Designing an antibody Fv against an actinomycete Xre/MbcA/ParS-like protein

The target is an antitoxin Xre/MbcA/ParS-like toxin-binding domain-containing protein from Actinomycetes.

Target sequence, whose residues carry no prefix: MKPTARAKLETYTDPANHYSFRTYDRQSEVDAPLTAADVLSANLLSLKLGWRDAIPMFADGDGPEQRLRVALDAALEELRDAKAFESYESVEALEQAVVSLSAANAATEGVNNWTPVTVSKVLHRRRPQIVPLNDSIVRKFYDVTMEQSATLRASLWHDVRDNEDWLGPLASTTTTSDGRQLSLLRLADILIWMDGMSRN

Starting Fv, with heavy (H:) and light (L:) chains each numbered sequentially: VH: EVQLVESGGGLVQPGGSLRLSCAASGFTFIYYIDVWVRQAPGKGLEWVAFIFFGGAAKYYADTMKGRFTISRDNSKNTLYLQMNSLRAEDTAVYYCTRLDILTWIIYVWGQGTLVTVSS VL: DIQMTQSPSSLSASVGDRVTITCSASSSIYYLYWYQQKPGKSPKPWIYRTNNLESGVPSRFSGSGSGTDFTLTISSLQPEDFATYYCQHDNVFVFTFGQGTKVEIK

Co-folded model of the target and the binder:
């Protein structure tokens, strides 16, 4: 993966190639609660959420959709000051830091079109330093299921830390459209995803 | 055995301040919200504030906003309620409670601590 | 905010009686919760999500309802059931309790 990593990153971030980097990899509001626009922006990573998946989340009420919205908002708040994914000293420390993400995944029970994939794509955009994307290509790379989010995180954590010496310099060459340095977690996701797309 | 134990209640003058503490023990379930609920003498139950298990996501009843602050110290398994600008209508038994976010029931209640606001 | 109105505010009943307590919401709600409180004690969780009994709650209790109208029923009242029962709703950001229904010895 390392020998082609720069080329993969350049391909993904080039606006001429029509990937979502310049539209998805930006934050509109760091401290605000989740909005319907935040939910629908996950579609930039190939989801098909409609207004029927977003509007009930923000309606008054006490149903499963509103309870999921609270869990997502709590996760945003609890993860506001999280350290970079790779900076946690152990998988156990990482898991403690992301308990609110696991709670949000559990809250998807009984909510149509909401899965750990959906949760990850909604929350990653707002917390890219700590929330891994639960993408099918990335899961295939690690041979894990959608429900094995902790195993996916552990696998990513080991790989990002073991490769930090070249991931770090590579990430520093790339700035998101809103002026942020690319996180090592997002870089790893892009590289694995581009590798899986090229093997198709 | 799971347990919540409140402390810090007492008599205070109007305009005064008081800090309630709640010690948690015996819990293994990690998907929870802690809720302060109060009950004025001879009256029903009223929520005050709640906080998620990580200590950052906090919510307040409208009548308590700006006067009360909920917090927790996870290293001590302790929940707090800082009450400022106290009024006579704040006189109540204050319960520390824990809610399971998977069922959304308040499944554990402390014994309560009495706060009396009187000149 | 949704208001919860319990009826009756109190009732007197004999051991063995069937007792029904109602809880009415000011607008449609999805889930309702019930708590039991004995004098001088803190409330106990009793029924969650409208009709699920908490662990240790006797099977003579049941919960039912939907929309705006909900009930707690005791099929055959026992001496240990004399207490105040509260219904509760939350819209996830606001918790609202009914005013309580006191069940007393006739």
């Amino acid at each position: 993966m390392k020998p082609t990593a720069r080329a993969k990153l350049e391909t993904y971030t080039d606006p001429a190639n029509h990937y979502s980097f310049r539209t998805y990899d930006r934050q509109s509001e760091v401290d605000a609660p989740l909005t319907a626009a935040d939910v629908l922006s996950a579609n930039l990573l190939s989801l098909k959420l409609g207004w029927r998946d977003a509007i009930p989340m923000f309606a008054d009420g006490d149903g499963p959709e509103q309870r999921l919205r609270v869990a997502l908002d709590a996760a945003l708040e609890e993860l506001r000051d999280a350290k970079a994914f790779e900076s946690y000293e152990s998988v156990e420390a990482l898991e403690q830091a992301v308990v609110s993400l696991s709670a949000a995944n559990a809250a998807t029970e009984g909510v149509n079109n909401w899965t750990p994939v959906t949760v990850s794509k909604v929350l990653h955009r707002r917390r890219p330093q700590i929330v891994p994307l639960n993408d099918s290509i990335v899961r295939k790379f690690y041979d894990v299921t959608m429900e094995q989010s902790a195993t996916l995180r552990a696998s990513l954590w080991h790989d990002v830390r073991d490769n930090e010496d070249w991931l770090g310099p590579l990430a520093s060459t790339t700035t998101t459209s809103d002026g942020r340095q690319l996180s090592l977690l997002r870089l790893a996701d892009i590289l694995i995803w581009m590798d899986g797309m090229s093997r198709n | 055995e799971v347990q919540l134990v409140e402390s810090g209640g007492g008599l205070v003058q109007p305009g005064g301040s008081l800090r309630l503490s709640c010690a948690a023990s015996g819990f293994t379930f990690i998907y929870y919200i802690d809720v302060w609920v109060r009950q004025a003498p001879g009256k029903g139950l009223e929520w005050v504030a709640f906080i998620f298990f990580g200590g950052a996501a906090k919510y307040y009843a409208d009548t308590m906003k700006g006067r009360f602050t909920i917090s927790r110290d996870n290293s001590k398994n302790t929940l707090y309620l800082q009450m400022n600008s106290l009024r006579a209508e704040d006189t109540a038994v204050y319960y520390c409670t824990r809610l399971d976010i998977l069922t959304w029931i308040i499944y554990v209640w402390g014994q309560g601590t009495l706060v009396t606001v009187s000149s | 905010d949704i208001q919860m109105t319990q009826s009756p505010s109190s009732l007197s009943a004999s051991v063995g009686d069937r007792v029904t307590i109602t809880c009415s919401a000011s607008s449609s709600i999805y889930y309702l919760y019930w708590y039991q409180q004995k004098p001088g004690k803190s409330p106990k969780p009793w029924i969650y999500r409208t009709n699920n009994l908490e662990s240790g709650v006797p099977s003579r209790f049941s919960g039912s309802g939907s929309g705006t109208d909900f009930t707690l029923t005791i099929s055959s009242l026992q001496p240990e059931d004399f207490a105040t029962y509260y219904c509760q709703h939350d819209n996830v950001f606001v918790f609202t309790f009914g005013q309580g229904t006191k069940v007393e010895i006739k």

Every structure and every effect on binding described here comes from computation, not experiment.

1. Q: H:Phe52 in CDR-H2 rests on the target's Val70 and Ala74, while L:Ile29 in CDR-L1 grazes Asp62. How do H:Phe52Val and L:Ile29Phe affect predicted binding? A: Very unfavourably. No reliable complex emerges, so the starting design remains the template. Valine may be too short to cover this hydrophobic helix face, though either replacement could be responsible.

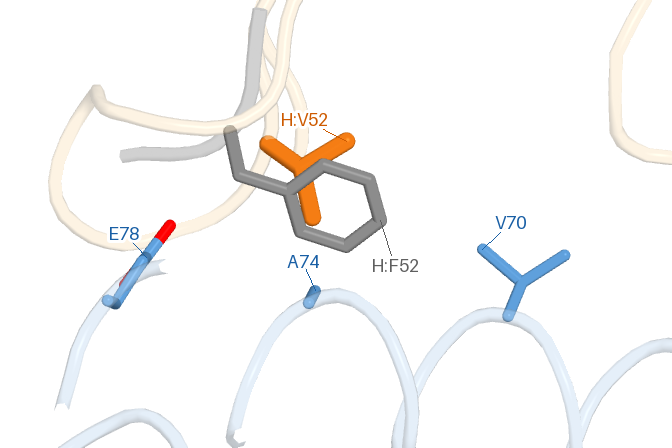
H:Phe52Val beside Val70, Ala74 and Glu78, with the old side chain gray, the new one orange and target residues blue, as in all close-ups. These views use one predicted model apiece and draw its polar contacts as dashes; the discussion ignores those that don't recur across predictions.

2. Q: H:Ala57 touches Ala74 and Glu77, and its backbone hydrogen-bonds to Glu78. Is a variant with H:Ala57Val and H:Phe52Trp, at the Val70 and Ala74 contact, predicted to outperform the template? A: Yes, and it becomes the template. H:Trp52 spans Ala71, Ala74, Glu78 and Ala103, while H:Val57 keeps the backbone bond and also leans on Glu78. The small alanines probably leave room for a broad ring bridging two helices, although the credit cannot be divided.

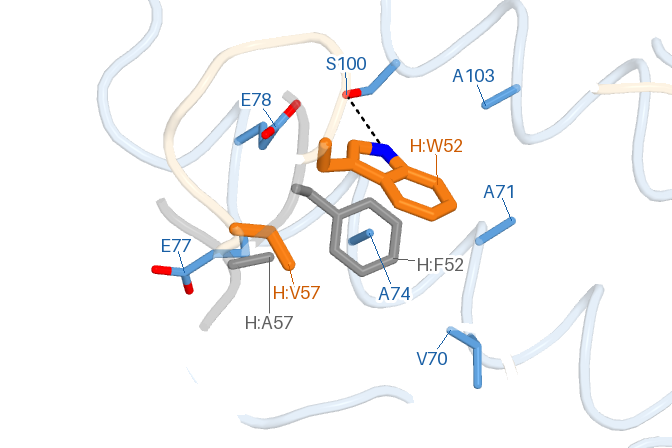
H:Phe52Trp and H:Ala57Val with Ala71, Ala74, Glu77, Glu78 and Ala103.

3. Q: H:Trp52 covers that alanine patch, and L:Asp90 in CDR-L3 holds Arg67 by a salt bridge and a backbone hydrogen bond. Is predicted binding improved by H:Trp52Phe with L:Asp90Ser? A: It appears not; binding worsens sharply, with no dependable binding mode. Shrinking the ring and removing the charge may weaken both chains' hold at once.

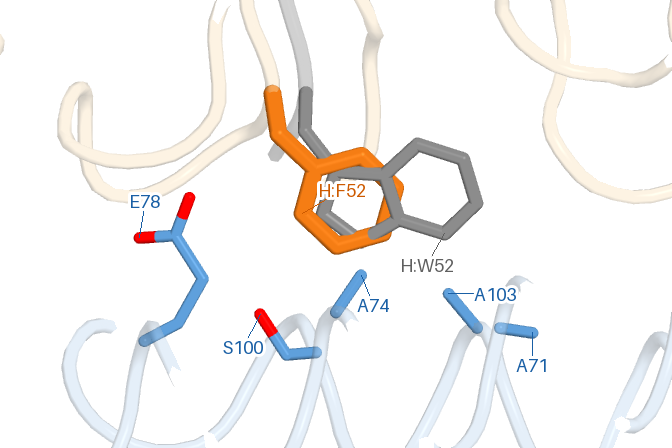
H:Trp52Phe near Ala71, Ala74, Glu78 and Ala103.

4. Q: H:Gly55 and H:Ala56 both hydrogen-bond to Glu78 through their backbones. What is the modelled effect of H:Gly55Ala with H:Ala56Ser? A: Neutral, so the template stays. H:Ser56 adds a side-chain hydrogen bond to Glu78, but H:Ala55 loses its backbone bond. The gain and loss plausibly cancel.

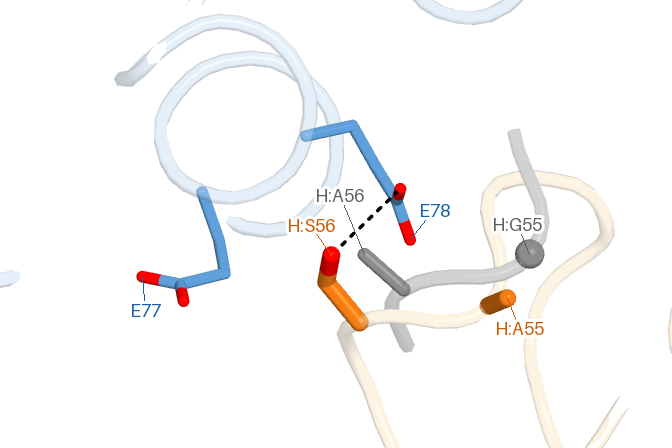
H:Gly55Ala and H:Ala56Ser beside Glu77 and Glu78.

5. Q: L:Tyr31 lies against Pro64 and bonds to Asp62 through its backbone, while L:Asp90 pairs with Arg67. Does a variant with L:Tyr31Phe and L:Asp90Glu outperform the template in the model? A: No, it underperforms. L:Phe31 keeps the tyrosine's contacts. L:Glu90 keeps the salt bridge but loses the backbone bond, and L:Val92 comes away from Arg67. The longer acid may fit less neatly, though the missing hydroxyl could also matter.

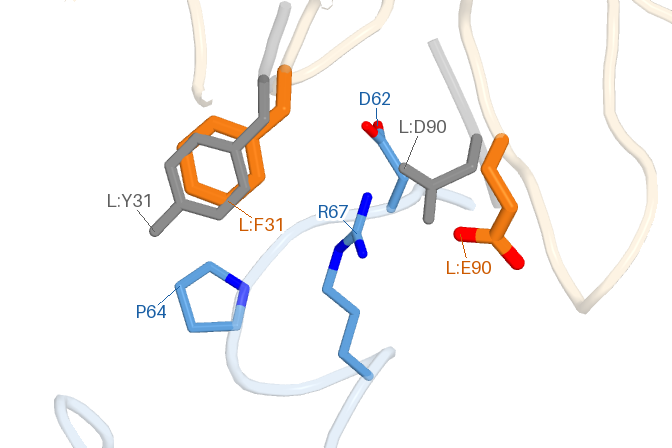
L:Tyr31Phe and L:Asp90Glu with Asp62, Pro64 and Arg67.

6. Q: L:Ile29 only brushes Asp62. Is predicted binding improved by L:Ile29Leu? A: It appears not; little changes, and the template is retained. Leucine is just as marginal, and reshaping a hydrocarbon side chain presumably offers a carboxylate nothing new.

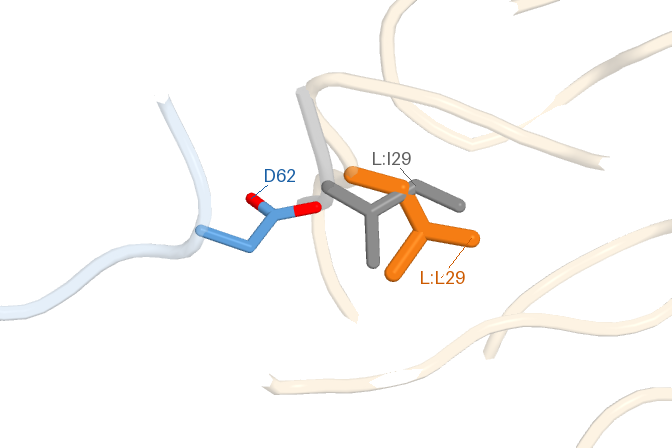
L:Ile29Leu near Asp62.

7. Q: H:Ile30 in CDR-H1 sits on Val99, and L:Val92 on Arg67 and Val70. How would you characterise the predicted effect of H:Ile30Lys with L:Val92Tyr? A: Unfavourable; binding suffers. L:Tyr92 keeps the valine's partners, adds Gln66 and hydrogen-bonds to the Gly61 backbone, but H:Lys30 finds no lasting contact. Losing hydrophobic cover on Val99 may be costly, or the tyrosine may suit its site less well than its contacts suggest.

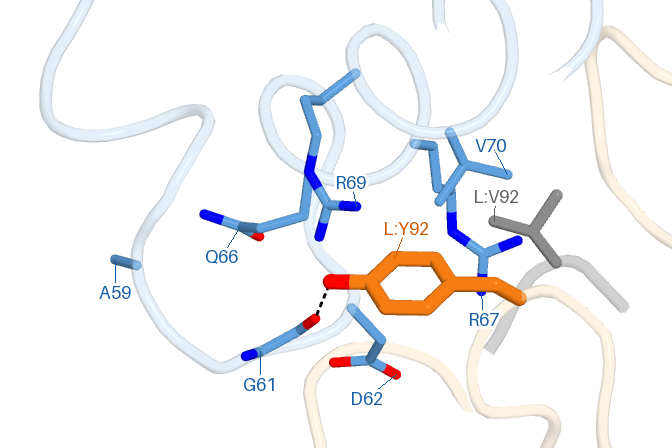
L:Val92Tyr among Gly61, Gln66, Arg67 and Val70.

8. Q: L:Ile29 is at the fringe of Asp62, and L:Asp90 is paired with Arg67. Is a variant with L:Ile29Val and L:Asp90Ser expected to outperform the template? A: No, it falls behind. L:Val29 stays peripheral, while L:Ser90 keeps the backbone bond but cannot form a salt bridge. The lost charge pair is the likelier cause.

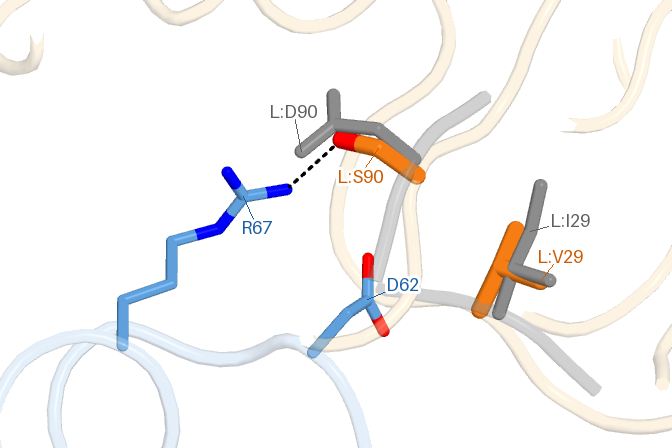
L:Ile29Val and L:Asp90Ser with Asp62 and Arg67.

9. Q: H:Leu102 in CDR-H3 skims Ala106 and Glu109, and L:Tyr31 meets Asp62 and Pro64. Is modelled binding improved by H:Leu102Val with L:Tyr31Arg? A: It appears not; binding is far worse, and the complex cannot be placed with confidence. Arginine might seem a match for Asp62, but it removes a ring and brings positive charge near Arg67. That explanation is tentative, since the leucine also changes.

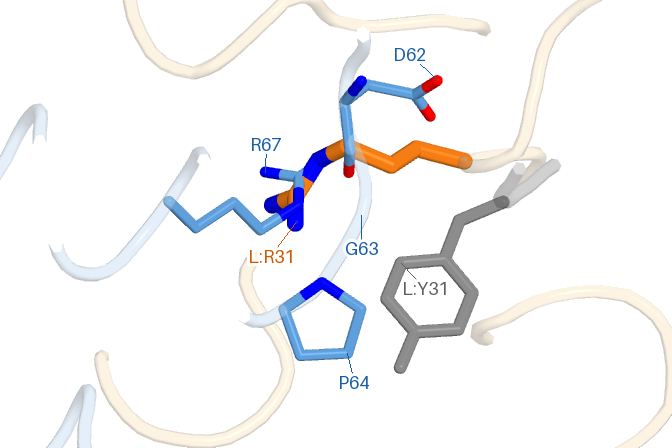
L:Tyr31Arg laid onto the template's pose, with Asp62, Gly63, Pro64 and Arg67.

10. Q: L:Ile29 makes only glancing contact with Asp62. What is the predicted effect of L:Ile29Arg alone? A: Neutral, and the template is unchanged. The arginine forms no salt bridge in this setting. H:Ile30 leaves Val99, and the backbone bonds of L:Tyr31 and L:Asp90 lapse, at no clear cost. A nearby opposite charge evidently does not guarantee pairing.

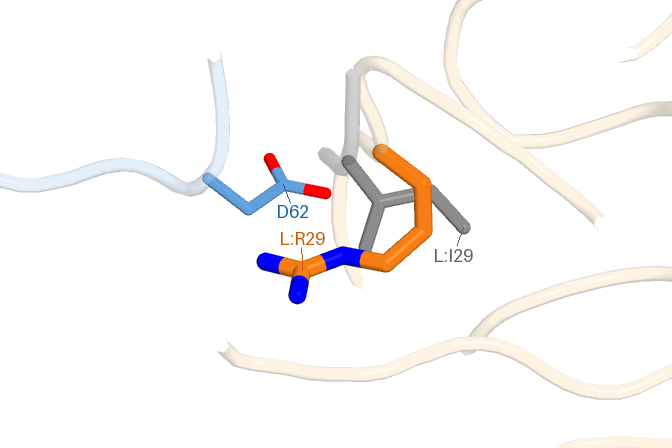
L:Ile29Arg near Asp62.

11. Q: H:Phe53 lies against Val99 and Ala103. Does the H:Phe53Gln variant outperform the template at predicted binding? A: Yes, and it takes over as template. Glutamine keeps only the Val99 contact, while H:Tyr31 now reaches Ala103 and Ala106. A slimmer, flexible side chain may let its neighbours settle against this helix.

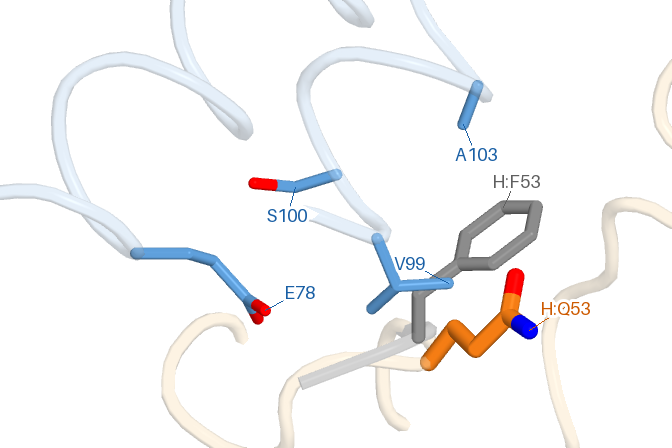
H:Phe53Gln with Glu78, Val99, Ser100 and Ala103.

12. Q: In this template H:Tyr31 touches Ser102, Ala103 and Ala106, and H:Trp52 touches Val70, Ala71 and Ala74. L:Tyr30 lines the Asp62–Pro64 stretch, with a backbone bond to Asp62. Is predicted binding improved by H:Tyr31Leu, H:Trp52Phe and L:Tyr30Trp together? A: It appears not; binding worsens and the Fv shifts on the target. H:Leu31 has no stable partner, H:Phe52 keeps only Ala74, and L:Trp30 lets go of Asp62. The H:Gly55 bond to Glu78 also disappears. Several footholds erode together, so no single replacement can be blamed.

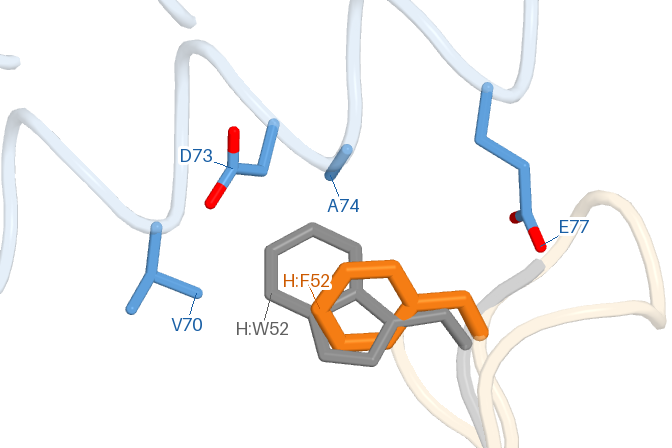
H:Trp52Phe with the old binder laid onto the new pose, near Val70, Asp73, Ala74 and Glu77.

13. Q: L:Tyr30 rests along Asp62, Gly63 and Pro64, its backbone bonded to Asp62. How does L:Tyr30Pro affect computed binding? A: Very unfavourably; no credible complex remains. Proline has no amide hydrogen to donate, constrains the loop and lacks the aromatic surface, any of which could undo this contact.

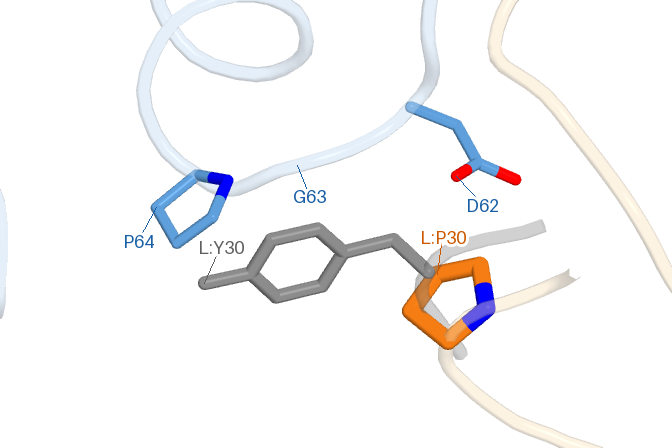
L:Tyr30Pro beside Asp62, Gly63 and Pro64.

14. Q: H:Ala56 touches Glu78 and bonds to it through the backbone, while L:Val92 contacts Arg67 and Val70. Is a variant with H:Ala56Arg and L:Val92Phe predicted to outperform the template? A: Yes, by a wide margin, and it is the new template. H:Arg56 retains the Glu78 bond, hydrogen-bonds to the Glu77 backbone and forms salt bridges with Glu77 and Asp81, despite the like charge of nearby Arg80. L:Phe92 spreads over Asp62, Gln66, Arg67 and Val70. Elsewhere, H:Gln53 gains hydrogen bonds to Ser102 and the Val99 backbone. Charge matching at the acidic helix end and fuller packing probably both contribute.

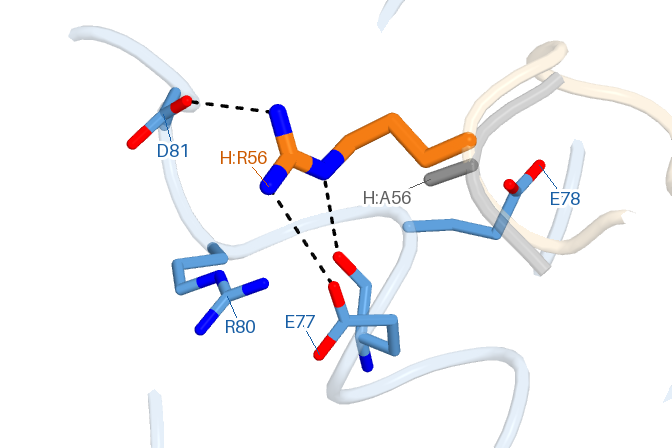
H:Ala56Arg with Glu77, Glu78, Arg80 and Asp81.

15. Q: L:Tyr31 now lies against Arg67. Is predicted binding improved by L:Tyr31Ile? A: It appears not; binding drops steeply. Isoleucine scarcely reaches Asp62 or Arg67. On the heavy chain, H:Gln53 loses its Val99 backbone bond and H:Ile101 leaves Ala106. A flat ring seems to support Arg67 in a way a short, branched side chain cannot.

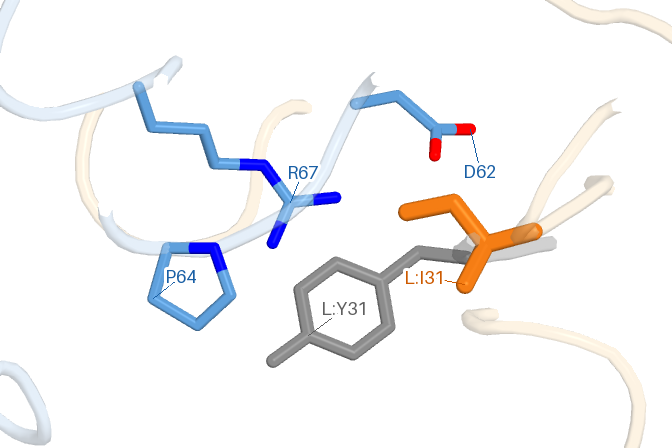
L:Tyr31Ile with Asp62, Pro64 and Arg67.

16. Q: L:Ile29 remains at the edge of Asp62, and L:Phe92 covers Asp62, Gln66, Arg67 and Val70. What is the modelled effect of L:Ile29Lys with L:Phe92Tyr? A: Strongly unfavourable. L:Lys29 stays marginal. L:Tyr92 hydrogen-bonds to Arg69 but gives up Arg67, and H:Gln53 loses its bonds to Val99 and Ser102. The hydroxyl may draw the ring out of position, although the lysine cannot be cleared.

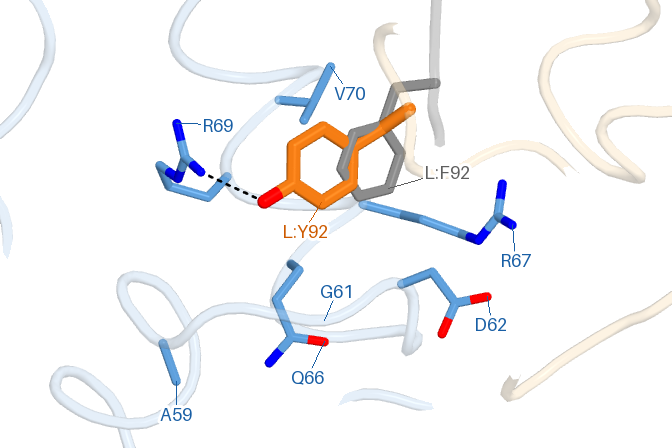
L:Phe92Tyr among Asp62, Gln66, Arg67, Arg69 and Val70.

17. Q: H:Tyr107 has no persistent target contact, L:Ile29 grazes Asp62, and L:Phe93 rests on Val70. Does a variant with H:Tyr107Asp, L:Ile29Arg and L:Phe93Tyr outperform the template in the model? A: Yes, and all three are carried forward. L:Arg29 now forms a salt bridge with Asp62, L:Tyr93 stays on Val70, and H:Asp107 remains out of contact. H:Ile30 settles on Gln96 and Val99, while L:His89 loses a hydrogen bond to Asp62 and L:Asp90 its backbone bond to Arg67. The salt bridge may help, but L:Ile29Arg alone was neutral on an earlier template, so any benefit seems to depend on its surroundings.

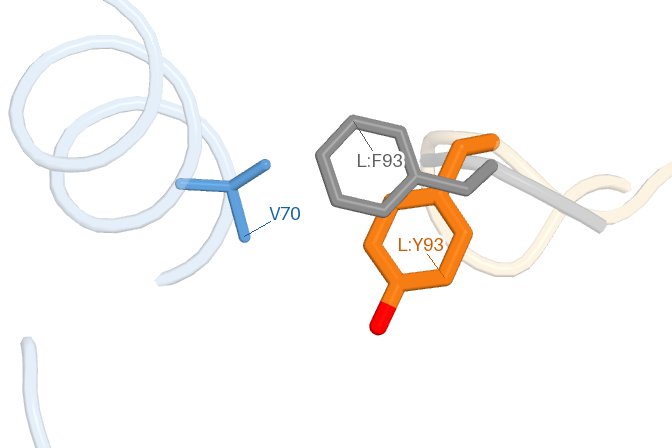
L:Phe93Tyr beside Val70.

This last variant is the best overall and is predicted to bind far better than the starting design. It carries H:Phe52Trp, H:Phe53Gln, H:Ala56Arg, H:Ala57Val, H:Tyr107Asp, L:Ile29Arg, L:Val92Phe and L:Phe93Tyr.

Final sequence: VH: EVQLVESGGGLVQPGGSLRLSCAASGFTFIYYIDVWVRQAPGKGLEWVAFIWQGGRVKYYADTMKGRFTISRDNSKNTLYLQMNSLRAEDTAVYYCTRLDILTWIIDVWGQGTLVTVSS VL: DIQMTQSPSSLSASVGDRVTITCSASSSRYYLYWYQQKPGKSPKPWIYRTNNLESGVPSRFSGSGSGTDFTLTISSLQPEDFATYYCQHDNFYVFTFGQGTKVEIK

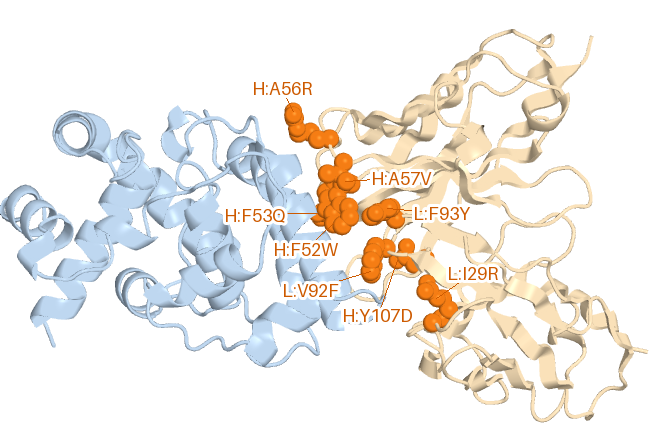
The whole final complex, with the target pale blue, the binder pale orange and side chains that differ from the start as orange spheres.

What does this target want from a binder? On the heavy chain, the predictions favour a broad ring, H:Trp52, over Ala71, Ala74 and Ala103, with H:Val57 alongside. The backbone from H:Gly54 to H:Val57 hydrogen-bonds to Glu78, and H:Arg56 supplies positive charge to the acidic end of that helix, pairing with Asp81. Along the helix bearing Val99, they favour glutamine over phenylalanine at H:53, with hydrophobic contacts from H:Ile30, H:Tyr31, H:Ile101 and H:Leu102.

On the light chain, they favour tyrosine at L:30 along Asp62 to Pro64, and tyrosine at L:31 and aspartate at L:90 against Arg67. Phenylalanine at L:92 covers Gln66, Arg67 and Val70. L:29 tolerates leucine or arginine, the latter pairing with Asp62 in the final setting.

The clearest things to avoid are proline at L:30 and isoleucine at L:31. With less certainty, because they come paired with other replacements, the predictions also disfavour a smaller side chain at H:52, lysine at H:30, arginine at L:31, serine or glutamate at L:90, and tyrosine at L:92, even though that tyrosine adds a hydrogen bond.